# A minibinder for a DUF4158 domain-containing protein

The target is a DUF4158 domain-containing protein from the Bacillus cereus group.

Target sequence: MKKNWTEDELLENFILVDIERKLIGNKTGASRLGFTVLLKYFQYEARFPVEKNDIPKTVVEYIAKQLNLSSDLFDQYRWGSEERNYTYHRKQIRDFFSLKSLLIQKESAWNNG

Starting binder sequence: QLSKSTLFRIVRENIERVAPDSKELREALDEFEKSGGTSESSKNEFIRILNKYLREGKIPPGNRVFLIALVEKISQ

This is the structural model for those sequences.
């Protein structure tokens, strides 16, 4: 992911939409910010970041602002394949974006709206 | 609290980034925008093309989900 972002680029690429807010659900604190950063990174790059430094501070700050959280909470988000919440959050995101889940999601949005 | 014009700009910037060669996506978006975001048929055509591109591997799932959410918000 590139390092420098204008305010317009942050808006265009990292605004939270309603279906994403629904997926974030009732997560709190560092898990809420960490999950949402992973979600928006995956939405943008079509892959997960390798390390925390792959996500520019300005992107983390923009996401934190939308959640009414301090961006410093991202430092507290435990990272790595050994971390149960981290691996669960990645699975939740992969499942959300899987072709099967997207087909089910489309039918619900259309038929209920 | 984004305006319709801002939402249309966001959609257009995203399709230019992820599907720059897609005349049919641009045309479907143009028809939807021409209606002021009120034409259900042009919205559904835009979504149909996105779903086609997903099946063909031409667009990532994350971009499809985001774009659909944006056009649904415009039509509210």
């Amino acid at each position: 992911m590139k390092k420098n972002w204008t305010e317009d680029e942050l808006l265009e690429n990292f605004i939270l939409v309603d279906i994403e807010r629904k997926l974030i659900g009732n997560k709190t604190g560092a898990s809420r910010l960490g999950f949402t950063v992973l979600l928006k990174y995956f939405q943008y790059e079509a892959r997960f970041p390798v390390e925390k430094n792959d996500i520019p501070k300005t992107v983390v700050e923009y996401i934190a602002k939308q959640l009414n959280l301090s961006s410093d909470l991202f430092d507290q988000y435990r990272w790595g394949s050994e971390e149960r919440n981290y691996t669960y959050h990645r699975k939740q995101i992969r499942d959300f974006f899987s072709l099967k889940s997207l087909l089910i999601q489309k039918e619900s949005a259309w038929n209920n709206g | 609290q984004l305006s319709k014009s801002t939402l249309f700009r966001i959609v257009r910037e995203n399709i230019e980034r992820v599907a720059p060669d897609s005349k049919e996506l641009r045309e479907a978006l143009d028809e939807f925008e021409k209606s002021g975001g009120t034409s259900e048929s042009s919205k559904n055509e835009f979504i149909r093309i996105l779903n086609k591109y997903l099946r063909e591997g031409k667009i990532p799932p994350g971009n499809r989900v985001f774009l659909i959410a944006l056009v649904e918000k415009i039509s509210q």

All structures here are computed, and the effects on binding are estimates that no experiment has tested.

## Binder helix 1 at target Glu12

Is the target predicted to be bound less tightly after the binder replacement p.Glu13Ala?

Result: No, more tightly. Glu13, on binder helix 1, holds its negative charge close to that of target Glu12. Alanine still rests against Glu12 but is uncharged, so relief of repulsion is the likely benefit. Elsewhere, binder Asn51 and Leu54 gain contact with target Ile104, and Leu54 also meets target Ser101. This design becomes the incumbent, the best so far and the basis for further replacements.

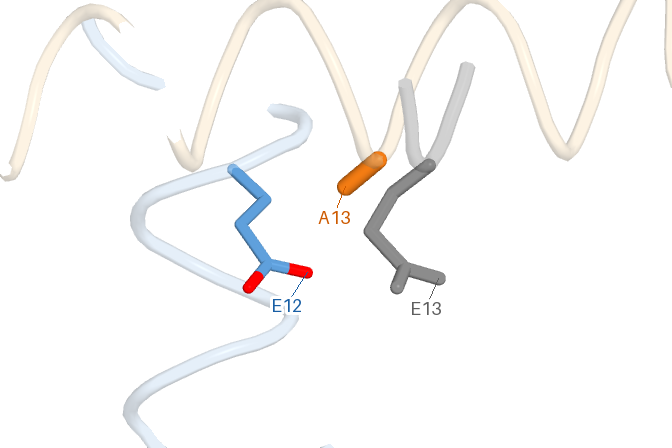
Close-up of p.Glu13Ala, with the old side chain in gray, the new one in orange and target Glu12 in blue. The close-ups each come from a single predicted structure, whose polar contacts are dashed; some don't hold up in repeat predictions, and the text doesn't count them.

## Binder helices 4 and 2

What impact does p.Gly62Pro have on the computed binding strength?

Result: Computed binding strength increases. Gly62, near the start of binder helix 4, only grazes target Gln43 and Phe97, whereas the proline ring nestles against target Phe42, Gln43, Ala46 and Phe97. Proline probably fills this largely nonpolar spot while stiffening the backbone, and a helix usually tolerates it in its first turn. Binder Arg17 and Asn63 also gain hydrogen bonds to the target backbone at Tyr44 and Gln43, respectively, and binder Ala69 meets target Ile19. The replacement is carried forward.

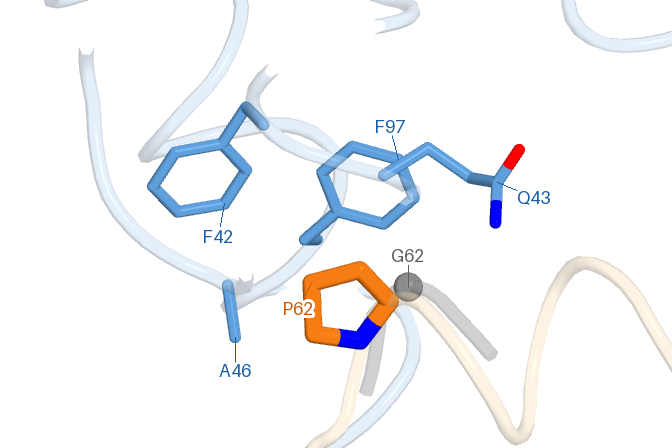
The p.Gly62Pro replacement with target Phe42, Gln43, Ala46 and Phe97.

What is p.Lys73Glu expected to do to binding?

Result: It weakens predicted binding. Lys73, on binder helix 4, makes only marginal contact with target Asp18. Glutamate forms a hydrogen bond to the Asp18 backbone but also brings like charges together. Repulsion seems to outweigh both that bond and a new contact between binder Phe66 and target Glu20. The incumbent keeps Lys73.

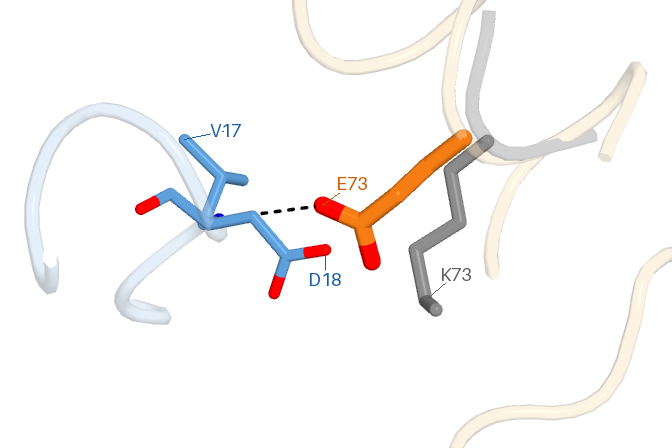
The p.Lys73Glu replacement beside target Val17 and Asp18.

How would you summarise the modelled binding consequence of p.Glu31Ala?

Result: Essentially unaltered binding in the model. Position 31 lies on binder helix 2, where neither glutamate nor alanine keeps a consistent contact with the target. Removing an acidic side chain presumably achieves little when it has no target charge to oppose. The replacement is not kept.

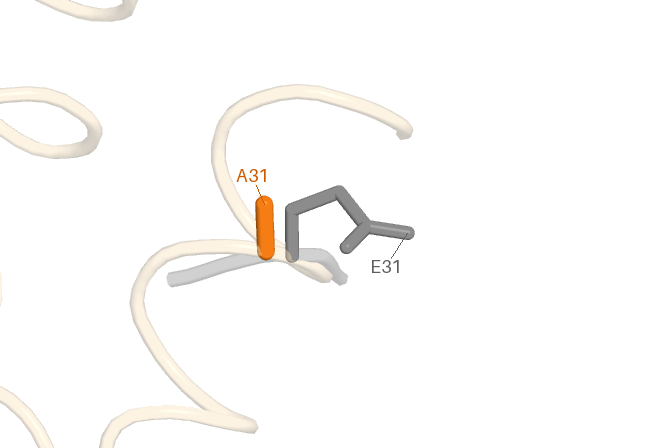
The p.Glu31Ala replacement, with no target residue near enough to be drawn.

Would dropping p.Pro61Arg from the panel mean missing a better predicted binder?

Result: No, it is predicted to bind about the same. Pro61, at the start of binder helix 4, brushes target Phe97 and Ser101. Arginine lies against Ser101 and hydrogen-bonds to it, and binder Arg64 gains a bond to that serine too. The cost of ordering long side chains and stripping away their water may cancel the gain. Pro61 stays.

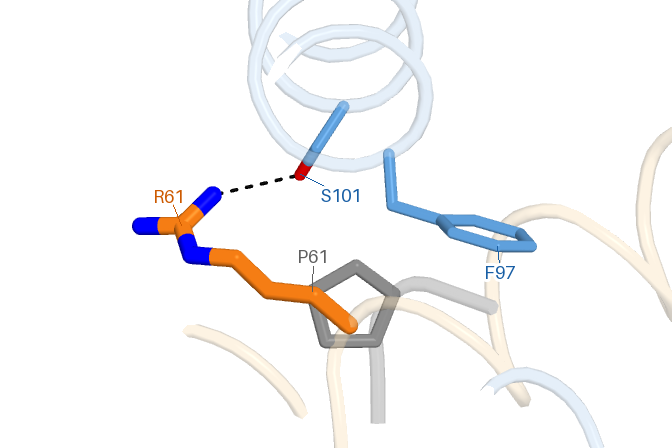
The p.Pro61Arg replacement near target Phe97 and Ser101.

Does p.Arg64Gln compromise predicted binding relative to the incumbent?

Result: No, it is a predicted improvement. Arg64, on binder helix 4, leans on target Ile104. Glutamine instead settles against target Ser101 and forms a hydrogen bond with it, while binder Leu54 gains contact with target Gln105. Bonds to Ser101 bring no clear benefit in the previous design, so the bond alone may not be the explanation. A shorter, neutral side chain may also fit better near the positive charge of target Lys100. This design becomes the incumbent.

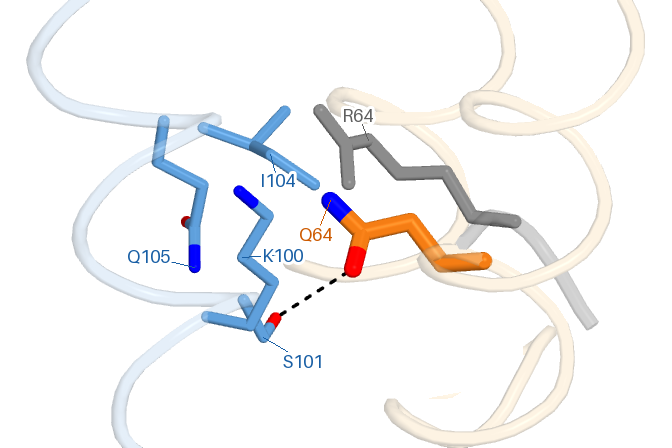
The p.Arg64Gln replacement with target Lys100, Ser101, Ile104 and Gln105.

## Around target Glu12, Gln105 and Val17

Will the modelled binder hold the target less tightly after p.Arg9Gln?

Result: No, about equally tightly in the model. Arg9, on binder helix 1, forms salt bridges with target Asp8 and Glu12. Glutamine gives these up but offers a hydrogen bond to Glu12. A neutral polar partner appears sufficient here, perhaps because water competes with the salt bridges and limits their worth. The incumbent retains Arg9.

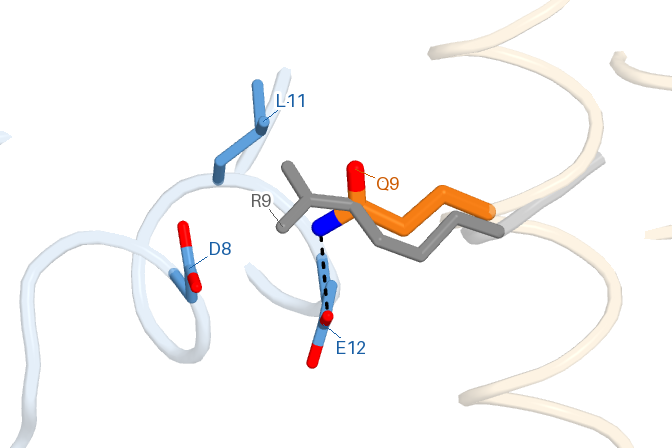
The p.Arg9Gln replacement alongside target Asp8, Leu11 and Glu12.

Can you identify the impact of p.Arg55Lys on predicted binding strength?

Result: Predicted binding strength is largely unaffected. Arg55, on binder helix 3, only skims target Gln105, and lysine does the same. The positive charge is preserved and the contact remains slight, so there is probably little to gain or lose. Arg55 remains in place.

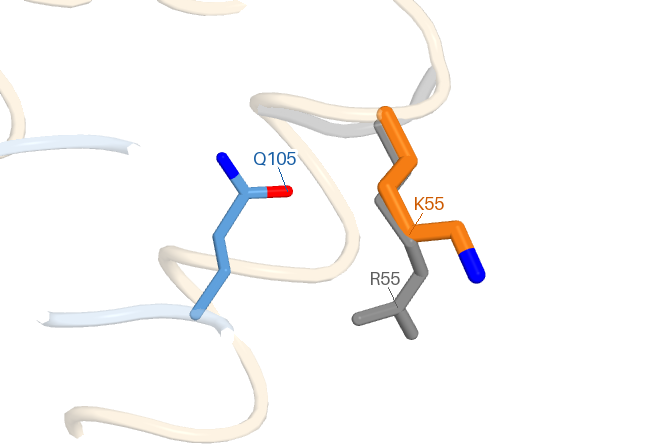
The p.Arg55Lys replacement next to target Gln105.

What does p.Phe66Leu do to computed binding?

Result: Nothing notable; computed binding holds steady. Phe66, on binder helix 4, sits against target Val17 and Gln43, and leucine keeps those partners. This suggests that an aliphatic side chain can cover the patch about as well as an aromatic ring. The incumbent keeps Phe66.

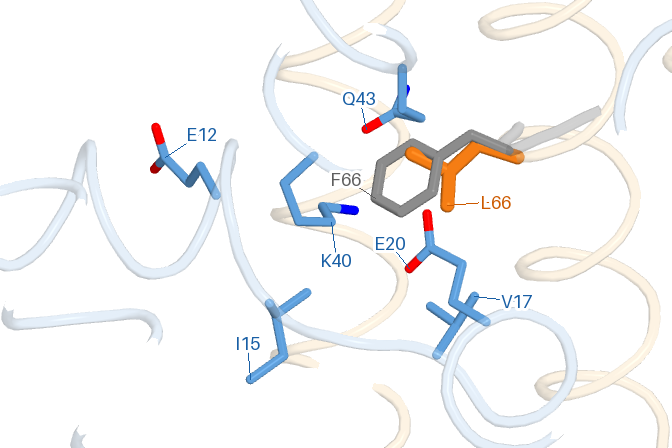
The p.Phe66Leu replacement among target residues including Ile15, Val17 and Gln43.

In summary, what is the expected binding consequence of p.Arg55Ser?

Result: Little change in expected binding. Serine removes the positive charge from this position on binder helix 3 and loses the faint contact with target Gln105. Together with the lysine design, this suggests that neither length nor charge at position 55 matters much to the interface. The replacement is not adopted.

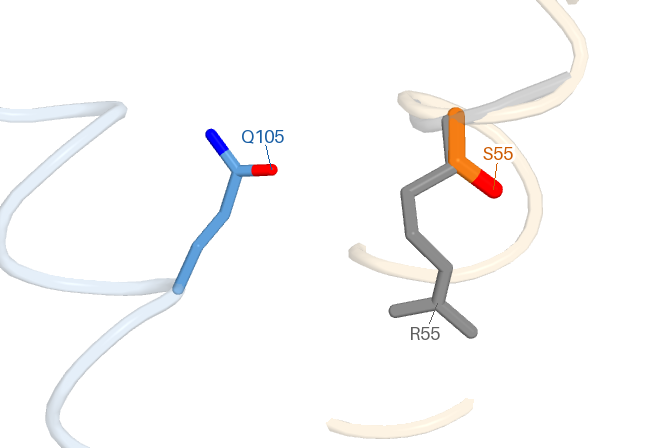
The p.Arg55Ser replacement shown with target Gln105.

## Nonpolar side chains of binder helices 4 and 1

If p.Ile68Val is left out of the panel, is a better predicted binder missed?

Result: No, its predicted binding is about the same. Ile68, on binder helix 4, makes a hydrophobic contact with target Ile104, which valine preserves despite being a carbon smaller. New contacts from binder Asn51 to target Gln105 and from binder Gln64 to target Ile104 bring no evident net advantage. Ile68 stays.

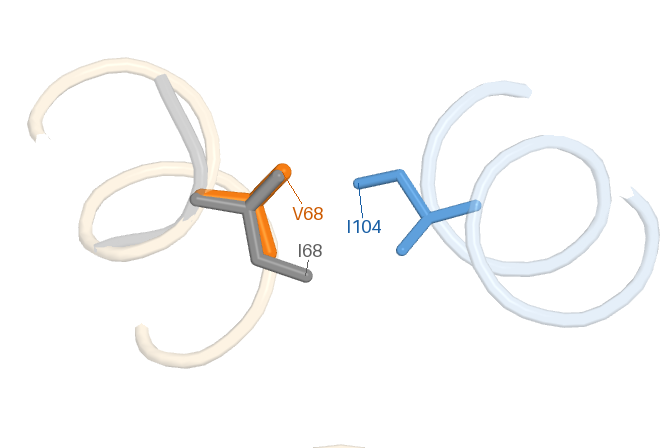
The p.Ile68Val replacement beside target Ile104.

Is p.Pro62Gly predicted to compromise binding relative to the incumbent?

Result: Yes, it compromises predicted binding. Returning glycine to binder helix 4 trades the close fit against target Phe42, Gln43, Ala46 and Phe97 for glancing contact with Gln43 and Phe97. Binder Arg17 loses its hydrogen bond to the backbone of target Tyr44, and binder Leu54 and Gln64 lose their packing against target Gln105 and Ser101, respectively. Binder Val65 picks up target Phe96 and binder Phe66 picks up target Ile15, apparently without compensating. The reversal supports the value of Pro62, which is retained.

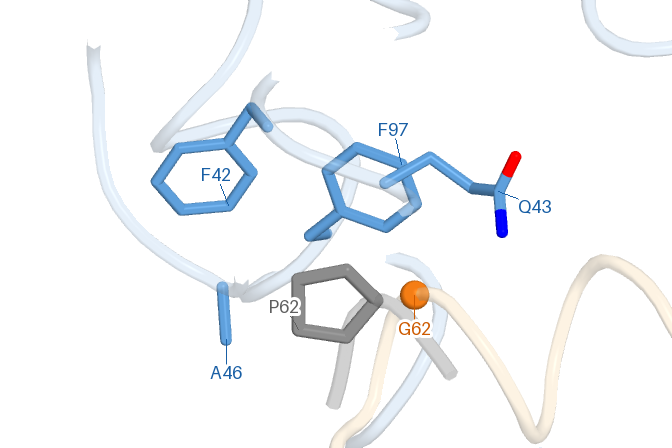
The p.Pro62Gly replacement with target Phe42, Gln43, Ala46 and Phe97.

Is the target expected to be bound less tightly after p.Ile10Leu?

Result: No, it is expected to be bound about as tightly. On binder helix 1, both isomers lie against target Leu11 and Glu12, so the branching of the side chain seems unimportant. Target Ile15 exchanges its contact with binder Leu2 for one with binder Phe66, and binder Arg9 loses its salt bridge to target Asp8. The incumbent keeps Ile10.

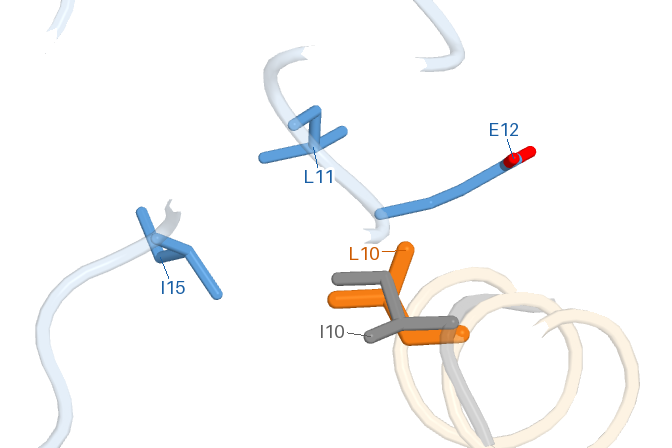
The p.Ile10Leu replacement near target Leu11, Glu12 and Ile15.

## Asparagines of binder helices 3 and 4

What is the impact of p.Asn51Asp on modelled binding strength?

Result: Modelled binding strength is much the same. Asn51, on binder helix 3, hydrogen-bonds to target Ser108. Aspartate keeps such a bond and also rests against target Gln105 and Ser108, uncharged polar neighbours that appear to tolerate its charge. Meanwhile, binder Gln64 shifts its packing from target Ser101 to Ile104, and binder Pro61 settles against that serine. The replacement is not carried forward.

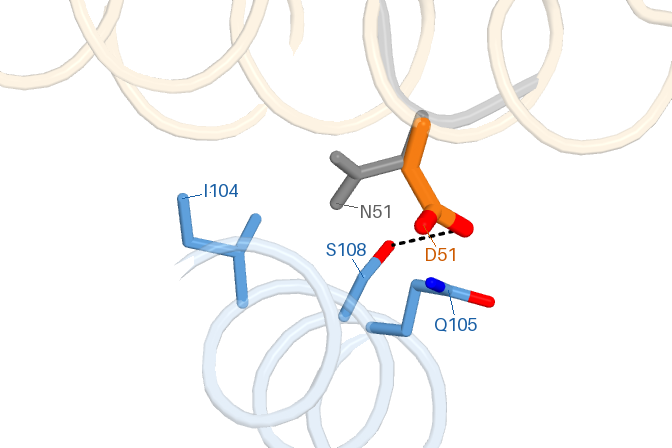
The p.Asn51Asp replacement with target Ile104, Gln105 and Ser108.

What does p.Asn63Ser do to predicted binding?

Result: Very little; predicted binding stays level. In the incumbent, Asn63 of binder helix 4 only lightly touches target Gln43 and Tyr44, and the smaller serine just reaches Gln43. The backbone hydrogen bond that appears when Pro62 is introduced is already absent from the incumbent, so there is probably little to lose. Asn63 stays.

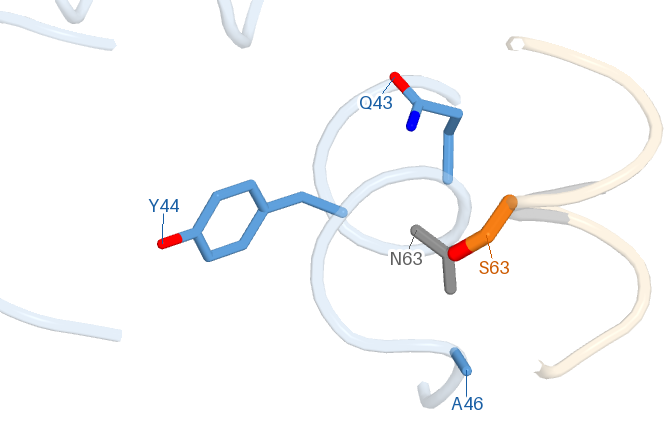
The p.Asn63Ser replacement near target Gln43, Tyr44 and Ala46.

How can the computed binding consequence of p.Asn51Ile be summed up?

Result: Practically unaltered computed binding. Isoleucine at this position on binder helix 3 cannot form the side-chain hydrogen bond to target Ser108 and lies against target Ile104 and Gln105 instead. Binder Arg55 gains a hydrogen bond to target Gln105 and binder Phe66 meets target Ile15, while binder Gln64 loses its packing against target Ser101. The gains and losses plausibly balance, and the incumbent stands.

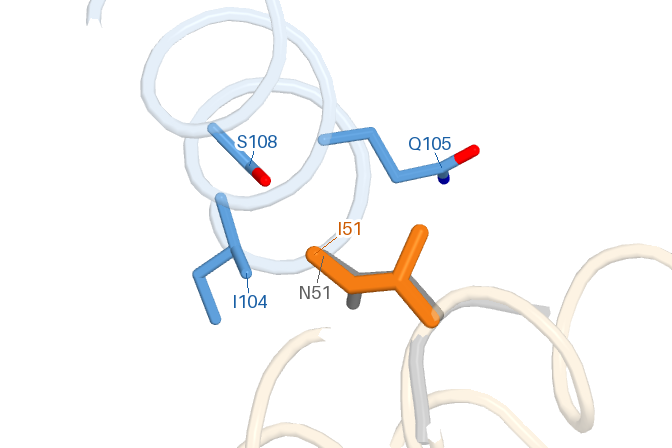
The p.Asn51Ile replacement with target Ile104, Gln105 and Ser108.

## The whole interface

The best design overall is p.Glu13Ala/p.Gly62Pro/p.Arg64Gln. It is predicted to bind far better than the starting design, and its interface is modelled with confidence.

Final binder sequence: QLSKSTLFRIVRANIERVAPDSKELREALDEFEKSGGTSESSKNEFIRILNKYLREGKIPPPNQVFLIALVEKISQ

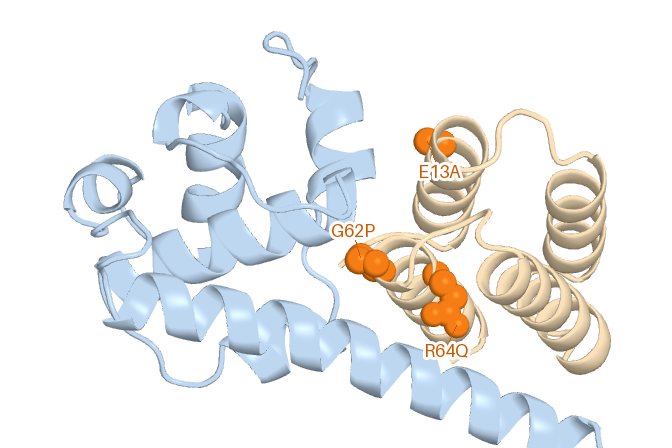
The whole final complex, with the target in pale blue, the binder in pale orange and the side chains of p.Glu13Ala/p.Gly62Pro/p.Arg64Gln as orange spheres.

Binder helix 4 carries much of the modelled interface. The predictions favor proline at position 62, against target Phe42, Gln43, Ala46 and Phe97, and neutral, polar glutamine at 64, against target Ser101. Around them, binder Val65 and Ile68 meet target Ile104, binder Phe66 and Leu70 cover target Val17, and binder Ala69 touches target Ile19. Somewhat smaller hydrophobic residues are tolerated at 66 and 68.

On binder helix 1, the predictions favor small, uncharged alanine at 13, and accept arginine or glutamine at 9 and isoleucine or leucine at 10. Binder Asn14 and Arg17 hydrogen-bond to the target backbone, although no replacement tests their importance. Binder positions 31, 51, 55, 61 and 63 are indifferent to the replacements tried, even those that add contacts. What the predictions disfavor is glycine at binder position 62 and glutamate at 13 or 73, where its negative charge faces target Glu12 or Asp18.